Student: What is the target, and where does the minibinder sit?

Tutor: It is a PilZ domain-containing protein from Halomonadaceae, possibly just one domain of it. The site is a leucine-rich patch of strands bordered by acidic loops.

Student: Here is the target: MTGTWKPEDGEQRDEYRIAGRIVADLQVADGVGDEPPRWLRCRTRDISASGLSVTADEPVVEGALLNLKVTVDDSAVHSLLTEVRSCREWADGFWRVGLAVLDTGDDSLPAWKETVAILLEA

And here is the starting binder: QRSPIRRFFQKLKAAFNFLRRNVGSPDFESIVEAAKRYFISILYYFFDSGIIDADEFYRLRRLLLRALSNVQNERERAKAAQ

A model of the two together, with the target as the first chain:
Amino acid sequence: MTGTWKPEDGEQRDEYRIAGRIVADLQVADGVGDEPPRWLRCRTRDISASGLSVTADEPVVEGALLNLKVTVDDSAVHSLLTEVRSCREWADGFWRVGLAVLDTGDDSLPAWKETVAILLEA
Amino acid sequence: QRSPIRRFFQKLKAAFNFLRRNVGSPDFESIVEAAKRYFISILYYFFDSGIIDADEFYRLRRLLLRALSNVQNERERAKAAQ
């Protein structure tokens, strides 16, 4: 028996509703030295207390440490440090990216966890 | 206050990005080893000073080693491509 199924339709429907409330910008290039900062707008597909799954229109390096800015309901902003845990081609020209939110010892992770709890209970 | 751990992550991110920009450097391997020694010594200092406990030390060391391994893998892929 497979025993490790992914979530049901109900959870996927909640995912779509939540994705419309979230704008995710992933910093794919820092602005240190001669290189200007570059942010990649991603579509959020799934969120949790520890991470996000997003769709990007360019690949990112697995294991990269990237800043993530998440804007919720066009108002609340979360600045998070993430690790790229996976990057797989989803469709031609699009990649599904798994991001783990790192615990940097400040308020960023607790604040994110509170926001996720609110979003998933709504 | 979580300043030392936050600064550790800021430095690690900066080092990671520097290494990614320099995967073609003939000095790459020695730079990676120097970065590894530097960050590991910081983790030992944090542990000895009580800033982190054993579980946090293990978690941070694993993250550090994984980040450096990922940069080395990126270099290997770049070499295999050309």

Tutor: All the structures and binding effects we discuss come from computation, not measurement. Residues belong to the binder unless marked as the target's.

Student: In helix 1, Phe16 rests against target Gly63 and Ala64; in helix 3, Glu74 meets target Val61. Do Phe16→His and Glu74→Met damage the interface?

Tutor: No, predicted binding benefits greatly, making this the running best. His16 hydrogen-bonds to the target's Gly63 backbone and touches its Leu65, while Met74 covers target Val61 and Gly63. A polar ring may suit the exposed backbone, and methionine the greasy valine, but neither replacement is tested alone.

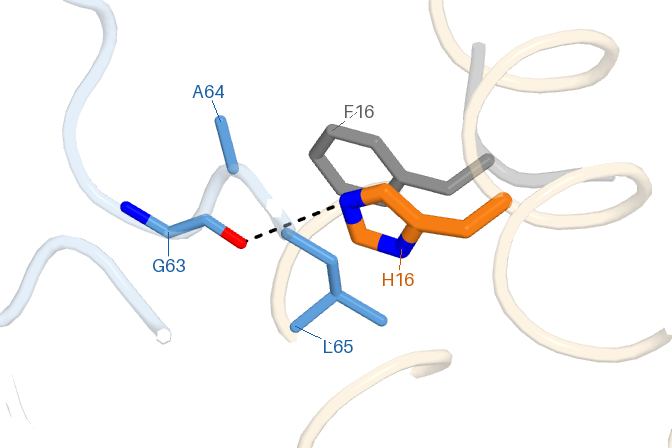
Phe16→His, with the old side chain gray, the new one orange, and target Gly63, Ala64 and Leu65 blue. Here and below, any dashes link polar atoms that lie close in one sampled model; some don't hold up in repeat predictions, and the text doesn't count them.

Student: Leu63 in helix 3 grazes target Leu102 and Asp103. Does Leu63→Val bind better or worse than the running best?

Tutor: Better; predicted binding improves, so it stays. Val63 makes no steady target contact here, leaving the gain unexplained.

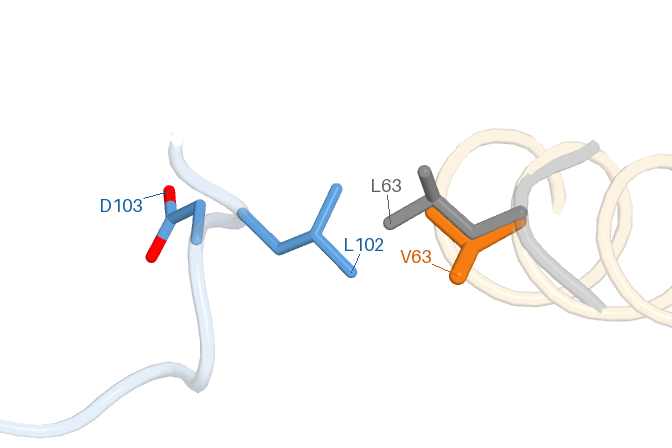
Leu63→Val beside target Leu102 and Asp103.

Student: Lys13 in helix 1 salt-bridges target Asp30 and touches its Asn67 and Leu81; His16 has its backbone bond. Your verdict on Lys13→Phe with His16→Ile: tighter, looser or the same?

Tutor: Far looser in the prediction, with no reliable placement. Losing both polar contacts may be the cause.

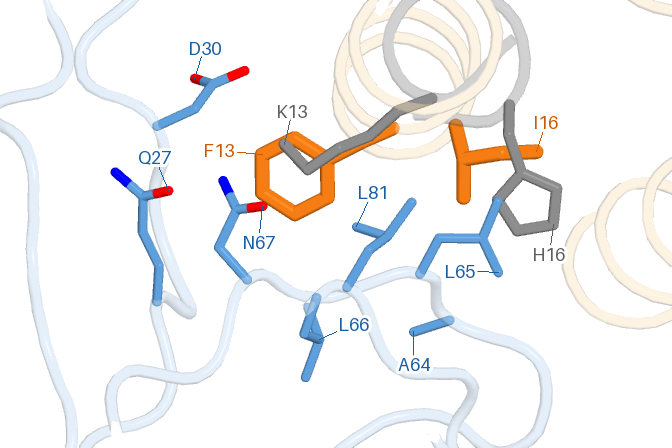
Lys13→Phe and His16→Ile near target Asp30, Leu65 and Leu81.

Student: In helix 1, Ile5 brushes target Thr104 and Gly105, and Arg6 pairs with target Asp106. In helix 3, Arg59 bonds to the target's Asp103 backbone, and Ala67 grazes target Leu65. Do Ile5→Val, Arg6→Phe, Arg59→Phe and Ala67→Ser help or hurt?

Tutor: They hurt predicted binding badly, and the pose is uncertain. Phenylalanines probably suit that acidic loop less than arginines do.

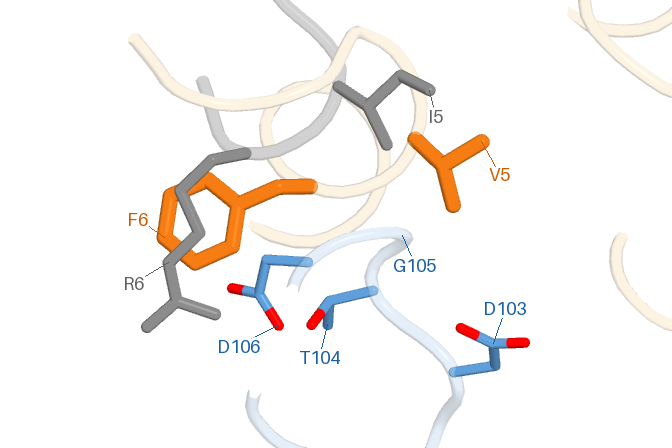
Arg6→Phe and Ile5→Val near target Thr104, Gly105 and Asp106.

Student: Leu12 skims target Leu65, Arg66 pairs with target Glu83 beside its Arg85, and Lys13 and His16 hold their polar contacts. Do Leu12→Phe, Lys13→Glu, His16→Met and Arg66→Pro damage the interface?

Tutor: Yes, binding is expected to suffer greatly, and no trustworthy pose emerges. Glutamate may repel target Asp30, and proline may disrupt helix 3.

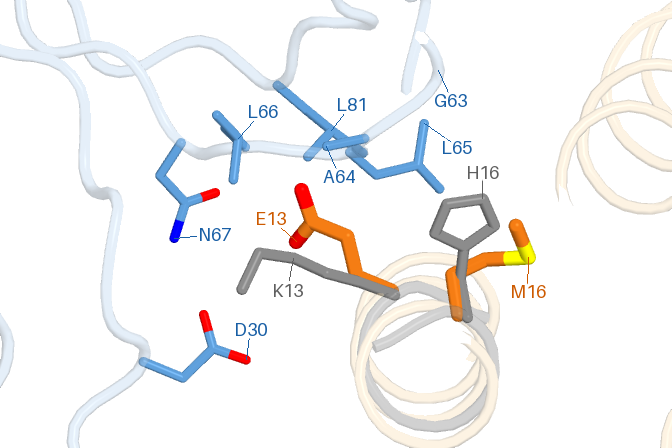
Lys13→Glu and His16→Met, overlaid on the earlier pose, near target Asp30, Gly63 and Leu65.

Student: Phe9 in helix 1 lies against target Leu81, Asp103 and Thr104, and Arg59 also holds that aspartate. Is Phe9→Pro with Arg59→Tyr better or worse?

Tutor: Much worse, as modelled, with no dependable pose. Proline removes a broad packing surface and probably distorts the helix, though tyrosine may contribute.

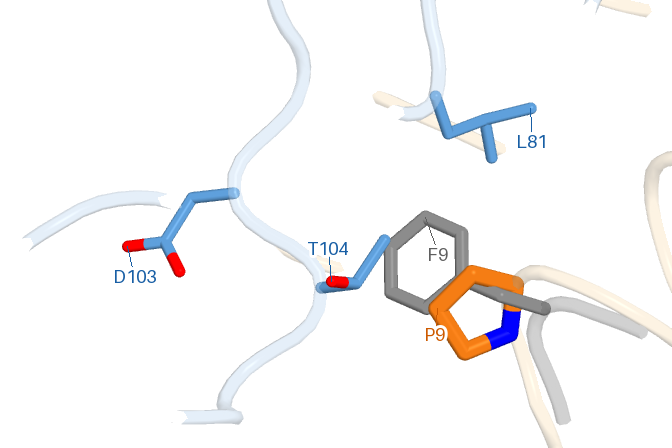
Phe9→Pro, overlaid on the earlier pose, near target Leu81, Asp103 and Thr104.

Student: Arg6 pairs with target Asp106, and His16 bonds to target Gly63. Tighter, looser or the same for Arg6→Lys with His16→Phe?

Tutor: Looser, by prediction. Lys6 keeps the salt bridge and adds a backbone bond to target Thr104. Phe16 touches target Ala64 and Leu65 but lacks histidine's hydrogen bond, the likelier cost.

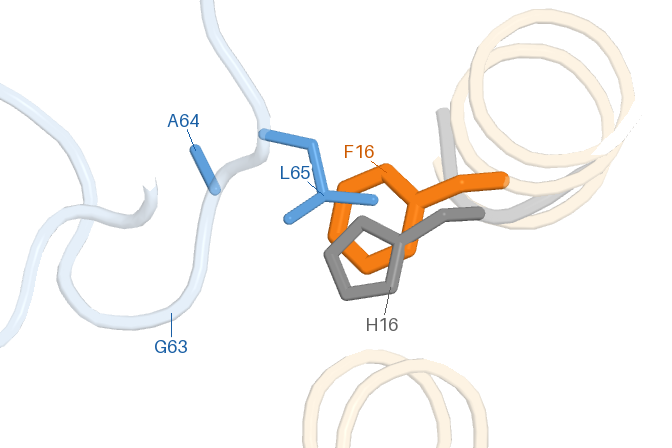
His16→Phe beside target Gly63, Ala64 and Leu65.

Student: Lys13 still pairs with target Asp30, Ala34 in helix 2 has no steady partner, Ala67 grazes target Leu65, and Asn70 in helix 3 hydrogen-bonds to target Gly63 and Glu83. Do Lys13→Met, Ala34→Arg, Ala67→Met and Asn70→Gly help or hurt?

Tutor: They help predicted binding, and all four carry forward. Met13 spans target Leu65, Leu66, Asn67 and Leu81, while Met67 and Leu12 press on target Leu65. Arg34 stays off the interface, and Gly70 only skims target Val61 and Glu62. His16 now bonds to the target backbone at Leu65 instead of Gly63. Burying the leucines plausibly outweighs the lost polar contacts.

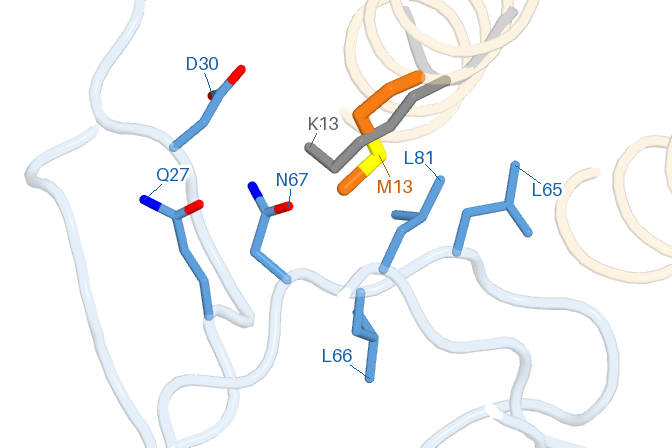
Lys13→Met near target Asp30, Leu65, Leu66 and Leu81.

Student: Along helix 1, Ala14 has no steady partner, His16 bonds to target Leu65, Arg20 pairs with target Asp30 and Glu35, and Arg21 with target Asp30. Do Ala14→Arg, His16→Phe, Arg20→Ala and Arg21→Ala damage the interface?

Tutor: Yes, computed binding suffers greatly. Phe16 touches target Val61 and Ala64, but the other three make no lasting contact. Losing the salt bridges and backbone bond together probably explains it.

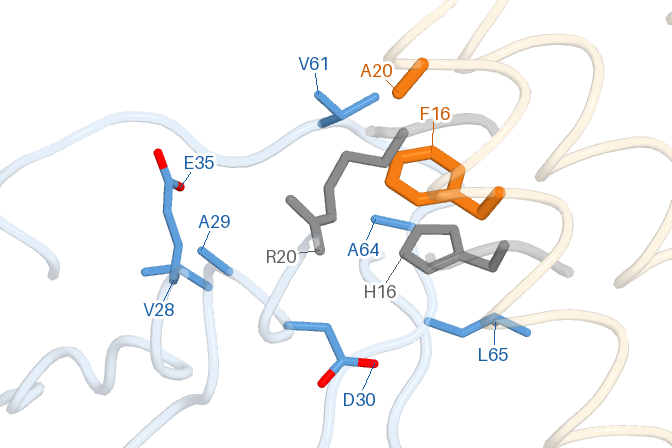
His16→Phe and Arg20→Ala near target Asp30, Glu35, Ala64 and Leu65.

Student: Arg6 contacts target Thr104 and Asp106, Arg21 reaches target Asp30, Val32 and Glu35, and Met74 meets target Val61. Is the variant with Arg6→Leu, Arg21→Gly and Met74→Leu better or worse?

Tutor: Worse; predicted binding drops sharply. Both leucines keep the old partners, but Gly21 loses them, and Arg20's bridge to target Asp30 goes too. Weaker charge pairing and a more flexible helix are plausible causes.

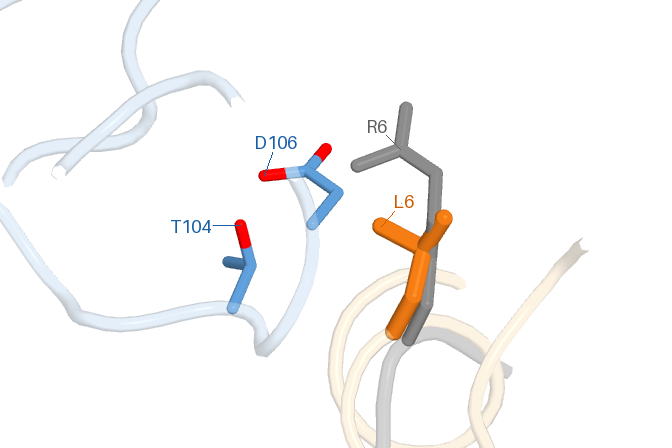
Arg6→Leu beside target Thr104 and Asp106.

Student: Leu12 and Met13 share target Leu65, with Met13 also reaching its Leu66, Asn67 and Leu81. Your verdict on Leu12→Tyr with Met13→Val?

Tutor: Far looser, as computed, with no convincing placement. Valine may be too short to span the patch, and tyrosine may crowd it.

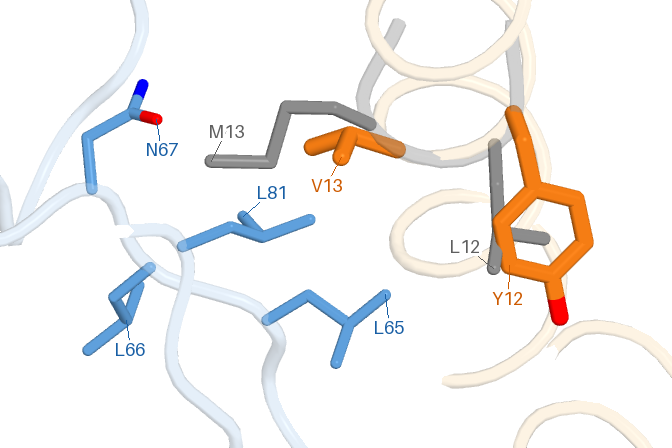
Met13→Val and Leu12→Tyr near target Leu65, Leu66, Asn67 and Leu81.

Student: Arg6 contacts target Thr104 and Asp106, and Phe9 covers target Leu81, Leu102 and Thr104. Asn17 hydrogen-bonds to target Asp30, and Asn73 in helix 3 brushes target Val61. Do Arg6→Ile, Phe9→His, Asn17→Lys and Asn73→Val help or hurt?

Tutor: They hurt greatly in the prediction, leaving the pose unresolved. A more polar ring against the leucines is one suspect among four.

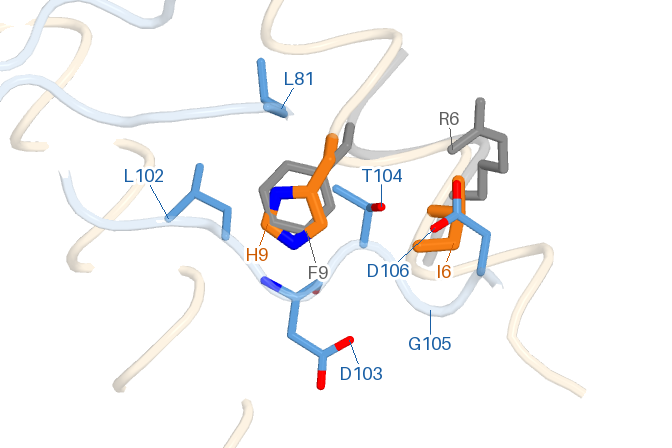
Phe9→His and Arg6→Ile, overlaid on the earlier pose, near target Leu81, Leu102 and Asp106.

Student: In helix 1, Ser3 grazes target Gly105, Ile5 rests on target Thr104, and Ala15 has no steady partner. Do Ser3→Thr, Ile5→Thr and Ala15→Val damage the interface?

Tutor: No, they are expected to benefit binding, and this becomes the running best. Thr5 touches target Thr104 and Gly105, while Thr3 and Val15 make no lasting contact. Gln1 now hydrogen-bonds to target Asp107, and Arg2 pairs with target Asp103, so the gain may come from a better-seated N-terminus.

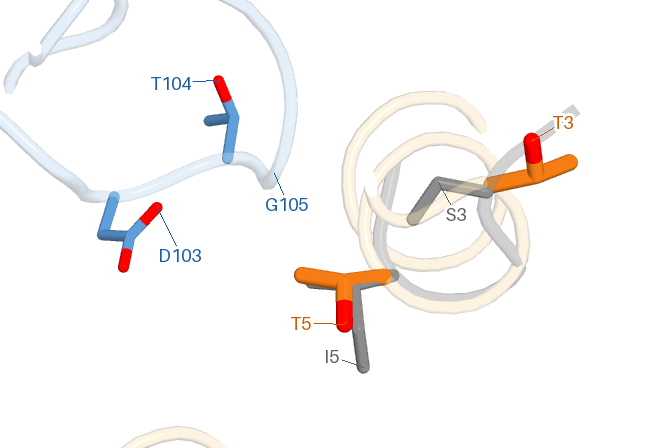
Ile5→Thr and Ser3→Thr near target Asp103, Thr104 and Gly105.

Student: Arg6 shares a backbone bond with target Thr104, and Phe9 lies on target Leu81 and Thr104. Is Arg6→Lys with Phe9→Leu better or worse?

Tutor: Worse; modelled binding drops. Lys6 pairs with target Asp106, and Leu9 touches target Leu81, Leu102 and Thr104. However, the backbone bond goes, as do Arg2's bonds to target Asp103 and Gly105, suggesting a poorer fit along that loop.

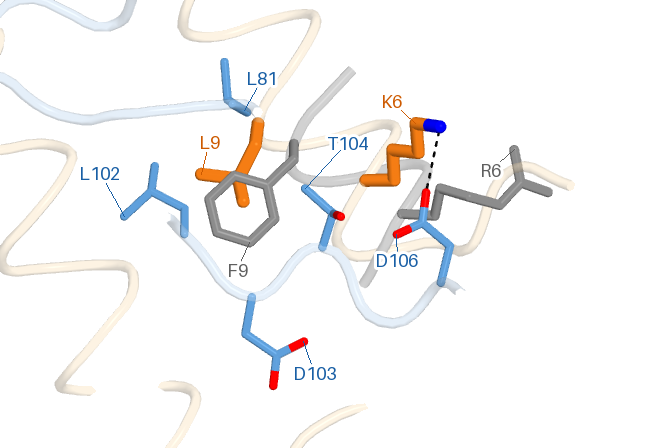
Phe9→Leu and Arg6→Lys near target Leu81, Leu102, Thr104 and Asp106.

Student: Arg2, in the opening loop, salt-bridges target Asp103 and bonds backbone to backbone with target Gly105. Tighter, looser or the same for Arg2→Pro?

Tutor: Far looser, by prediction. Pro2 has no steady partner, and Gln1 lets go of target Asp106 and Asp107. Proline lacks both the charge and a backbone NH, which probably unfastens this end.

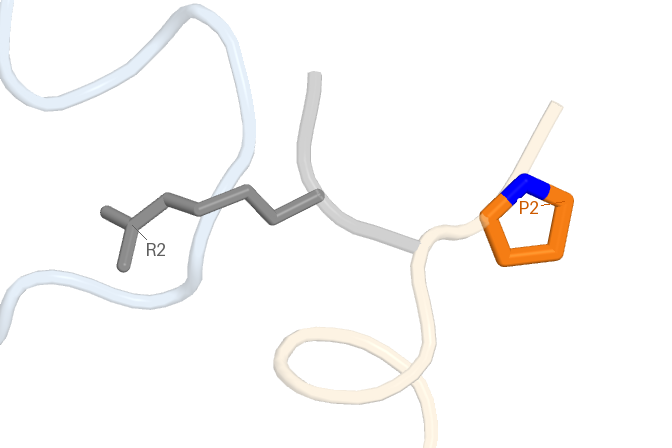
Arg2→Pro, with the old binder overlaid on the new pose.

Student: Met67 leans on target Leu65. Does Met67→Glu help or hurt?

Tutor: It hurts predicted binding severely, and no reliable pose remains. Burying a negative charge against leucine, on an already acidic target, is probably costly.

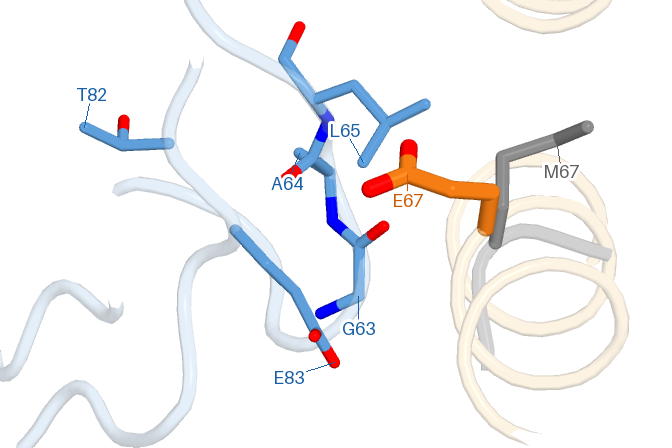
Met67→Glu, overlaid on the earlier pose, near target Leu65 and Glu83.

Student: Met13 covers target Leu65, Leu66 and Leu81, and His16 bonds to the target's Leu65 backbone. Do Met13→Val and His16→Leu damage the interface?

Tutor: Yes, modelled binding suffers greatly. The binder adopts a different pose, with neither new residue in steady contact. Losing methionine's reach and histidine's hydrogen bond may remove the central anchor.

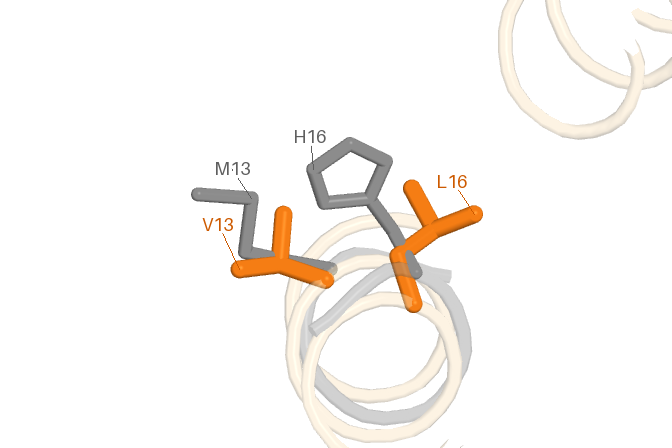
Met13→Val and His16→Leu, with the old binder overlaid on the new pose.

Student: Phe9 rests on target Leu81 and Thr104, and Arg20 pairs with target Asp30 and Glu35. Is Phe9→Pro with Arg20→Pro better or worse?

Tutor: Much worse, as computed, with no credible placement. Two prolines probably break helix 1, besides removing those contacts.

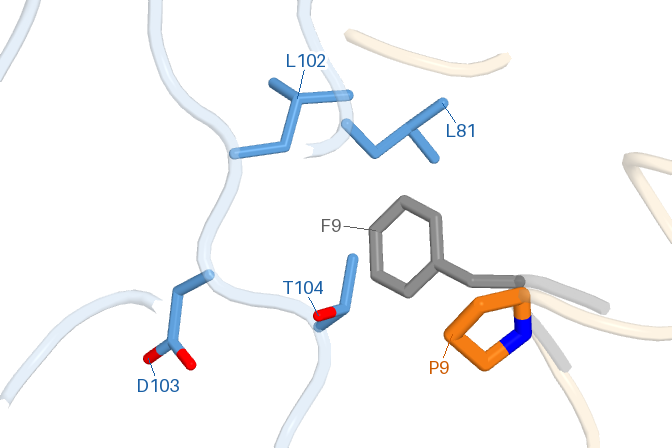
Phe9→Pro, overlaid on the earlier pose, near target Leu81, Leu102 and Thr104.

Student: Arg6 touches target Asp106, Phe9 touches target Leu81, and both meet target Thr104. Your verdict on Arg6→Ile with Phe9→Asn?

Tutor: Far looser in the prediction. The pose shifts, neither new residue holds the target, and Gln1 and Arg2 lose their aspartate partners. Small, polar asparagine probably cannot replace the ring, though isoleucine may share the blame.

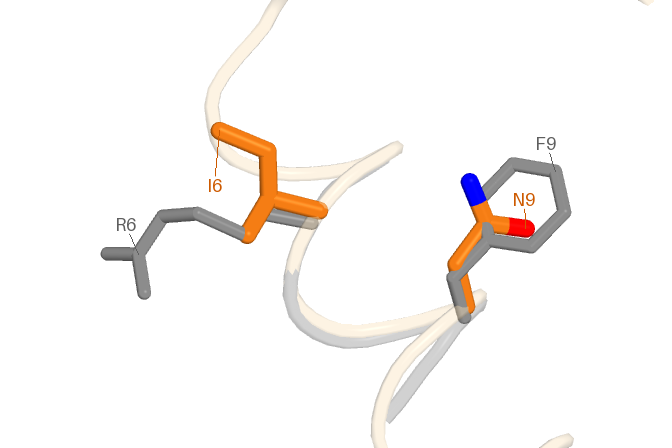
Phe9→Asn and Arg6→Ile, with the old binder overlaid on the new pose.

Student: Which design is best overall?

Tutor: The one carrying Ser3→Thr, Ile5→Thr, Lys13→Met, Ala15→Val, Phe16→His, Ala34→Arg, Leu63→Val, Ala67→Met, Asn70→Gly and Glu74→Met. It is predicted to bind far better than the start, with a confidently modelled interface.

Its sequence is: QRTPTRRFFQKLMAVHNFLRRNVGSPDFESIVERAKRYFISILYYFFDSGIIDADEFYRLRRVLLRMLSGVQNMRERAKAAQ

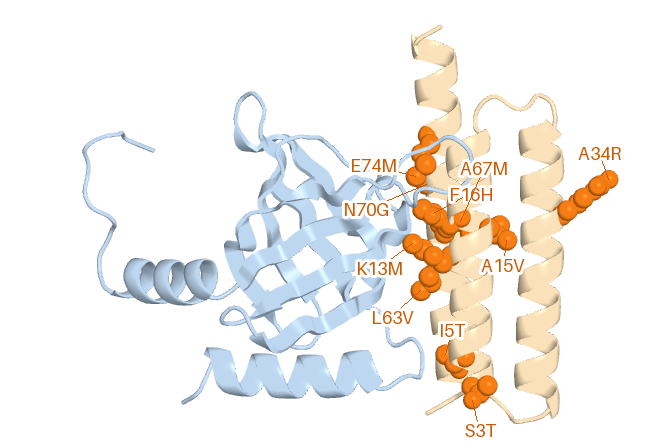
The final complex, with the target pale blue, the binder pale orange, and side chains that differ from the start as orange spheres.

Student: What does this target want from a binder?

Tutor: The predictions favor a hydrophobic center: aromatic Phe9 on target Leu81, and Leu12, long Met13 and Met67 around target Leu65. Alongside, Val63 ends up against target Leu102, Met74 covers target Val61, and His16 hydrogen-bonds to the target backbone.

At the rim they favor positive side chains facing acids: Arg2 and Arg6 by target Asp103 and Asp106, Arg20 and Arg21 by target Asp30 and Glu35, and Arg66 by target Glu83.

They disfavor proline at binder position 2 and glutamate at 67, each tested alone. Less certainly, because the replacements come in groups, they disfavor helix prolines, smaller or more polar residues at 9, valine at 13, nonpolar residues at 16, and stripping the rim's arginines.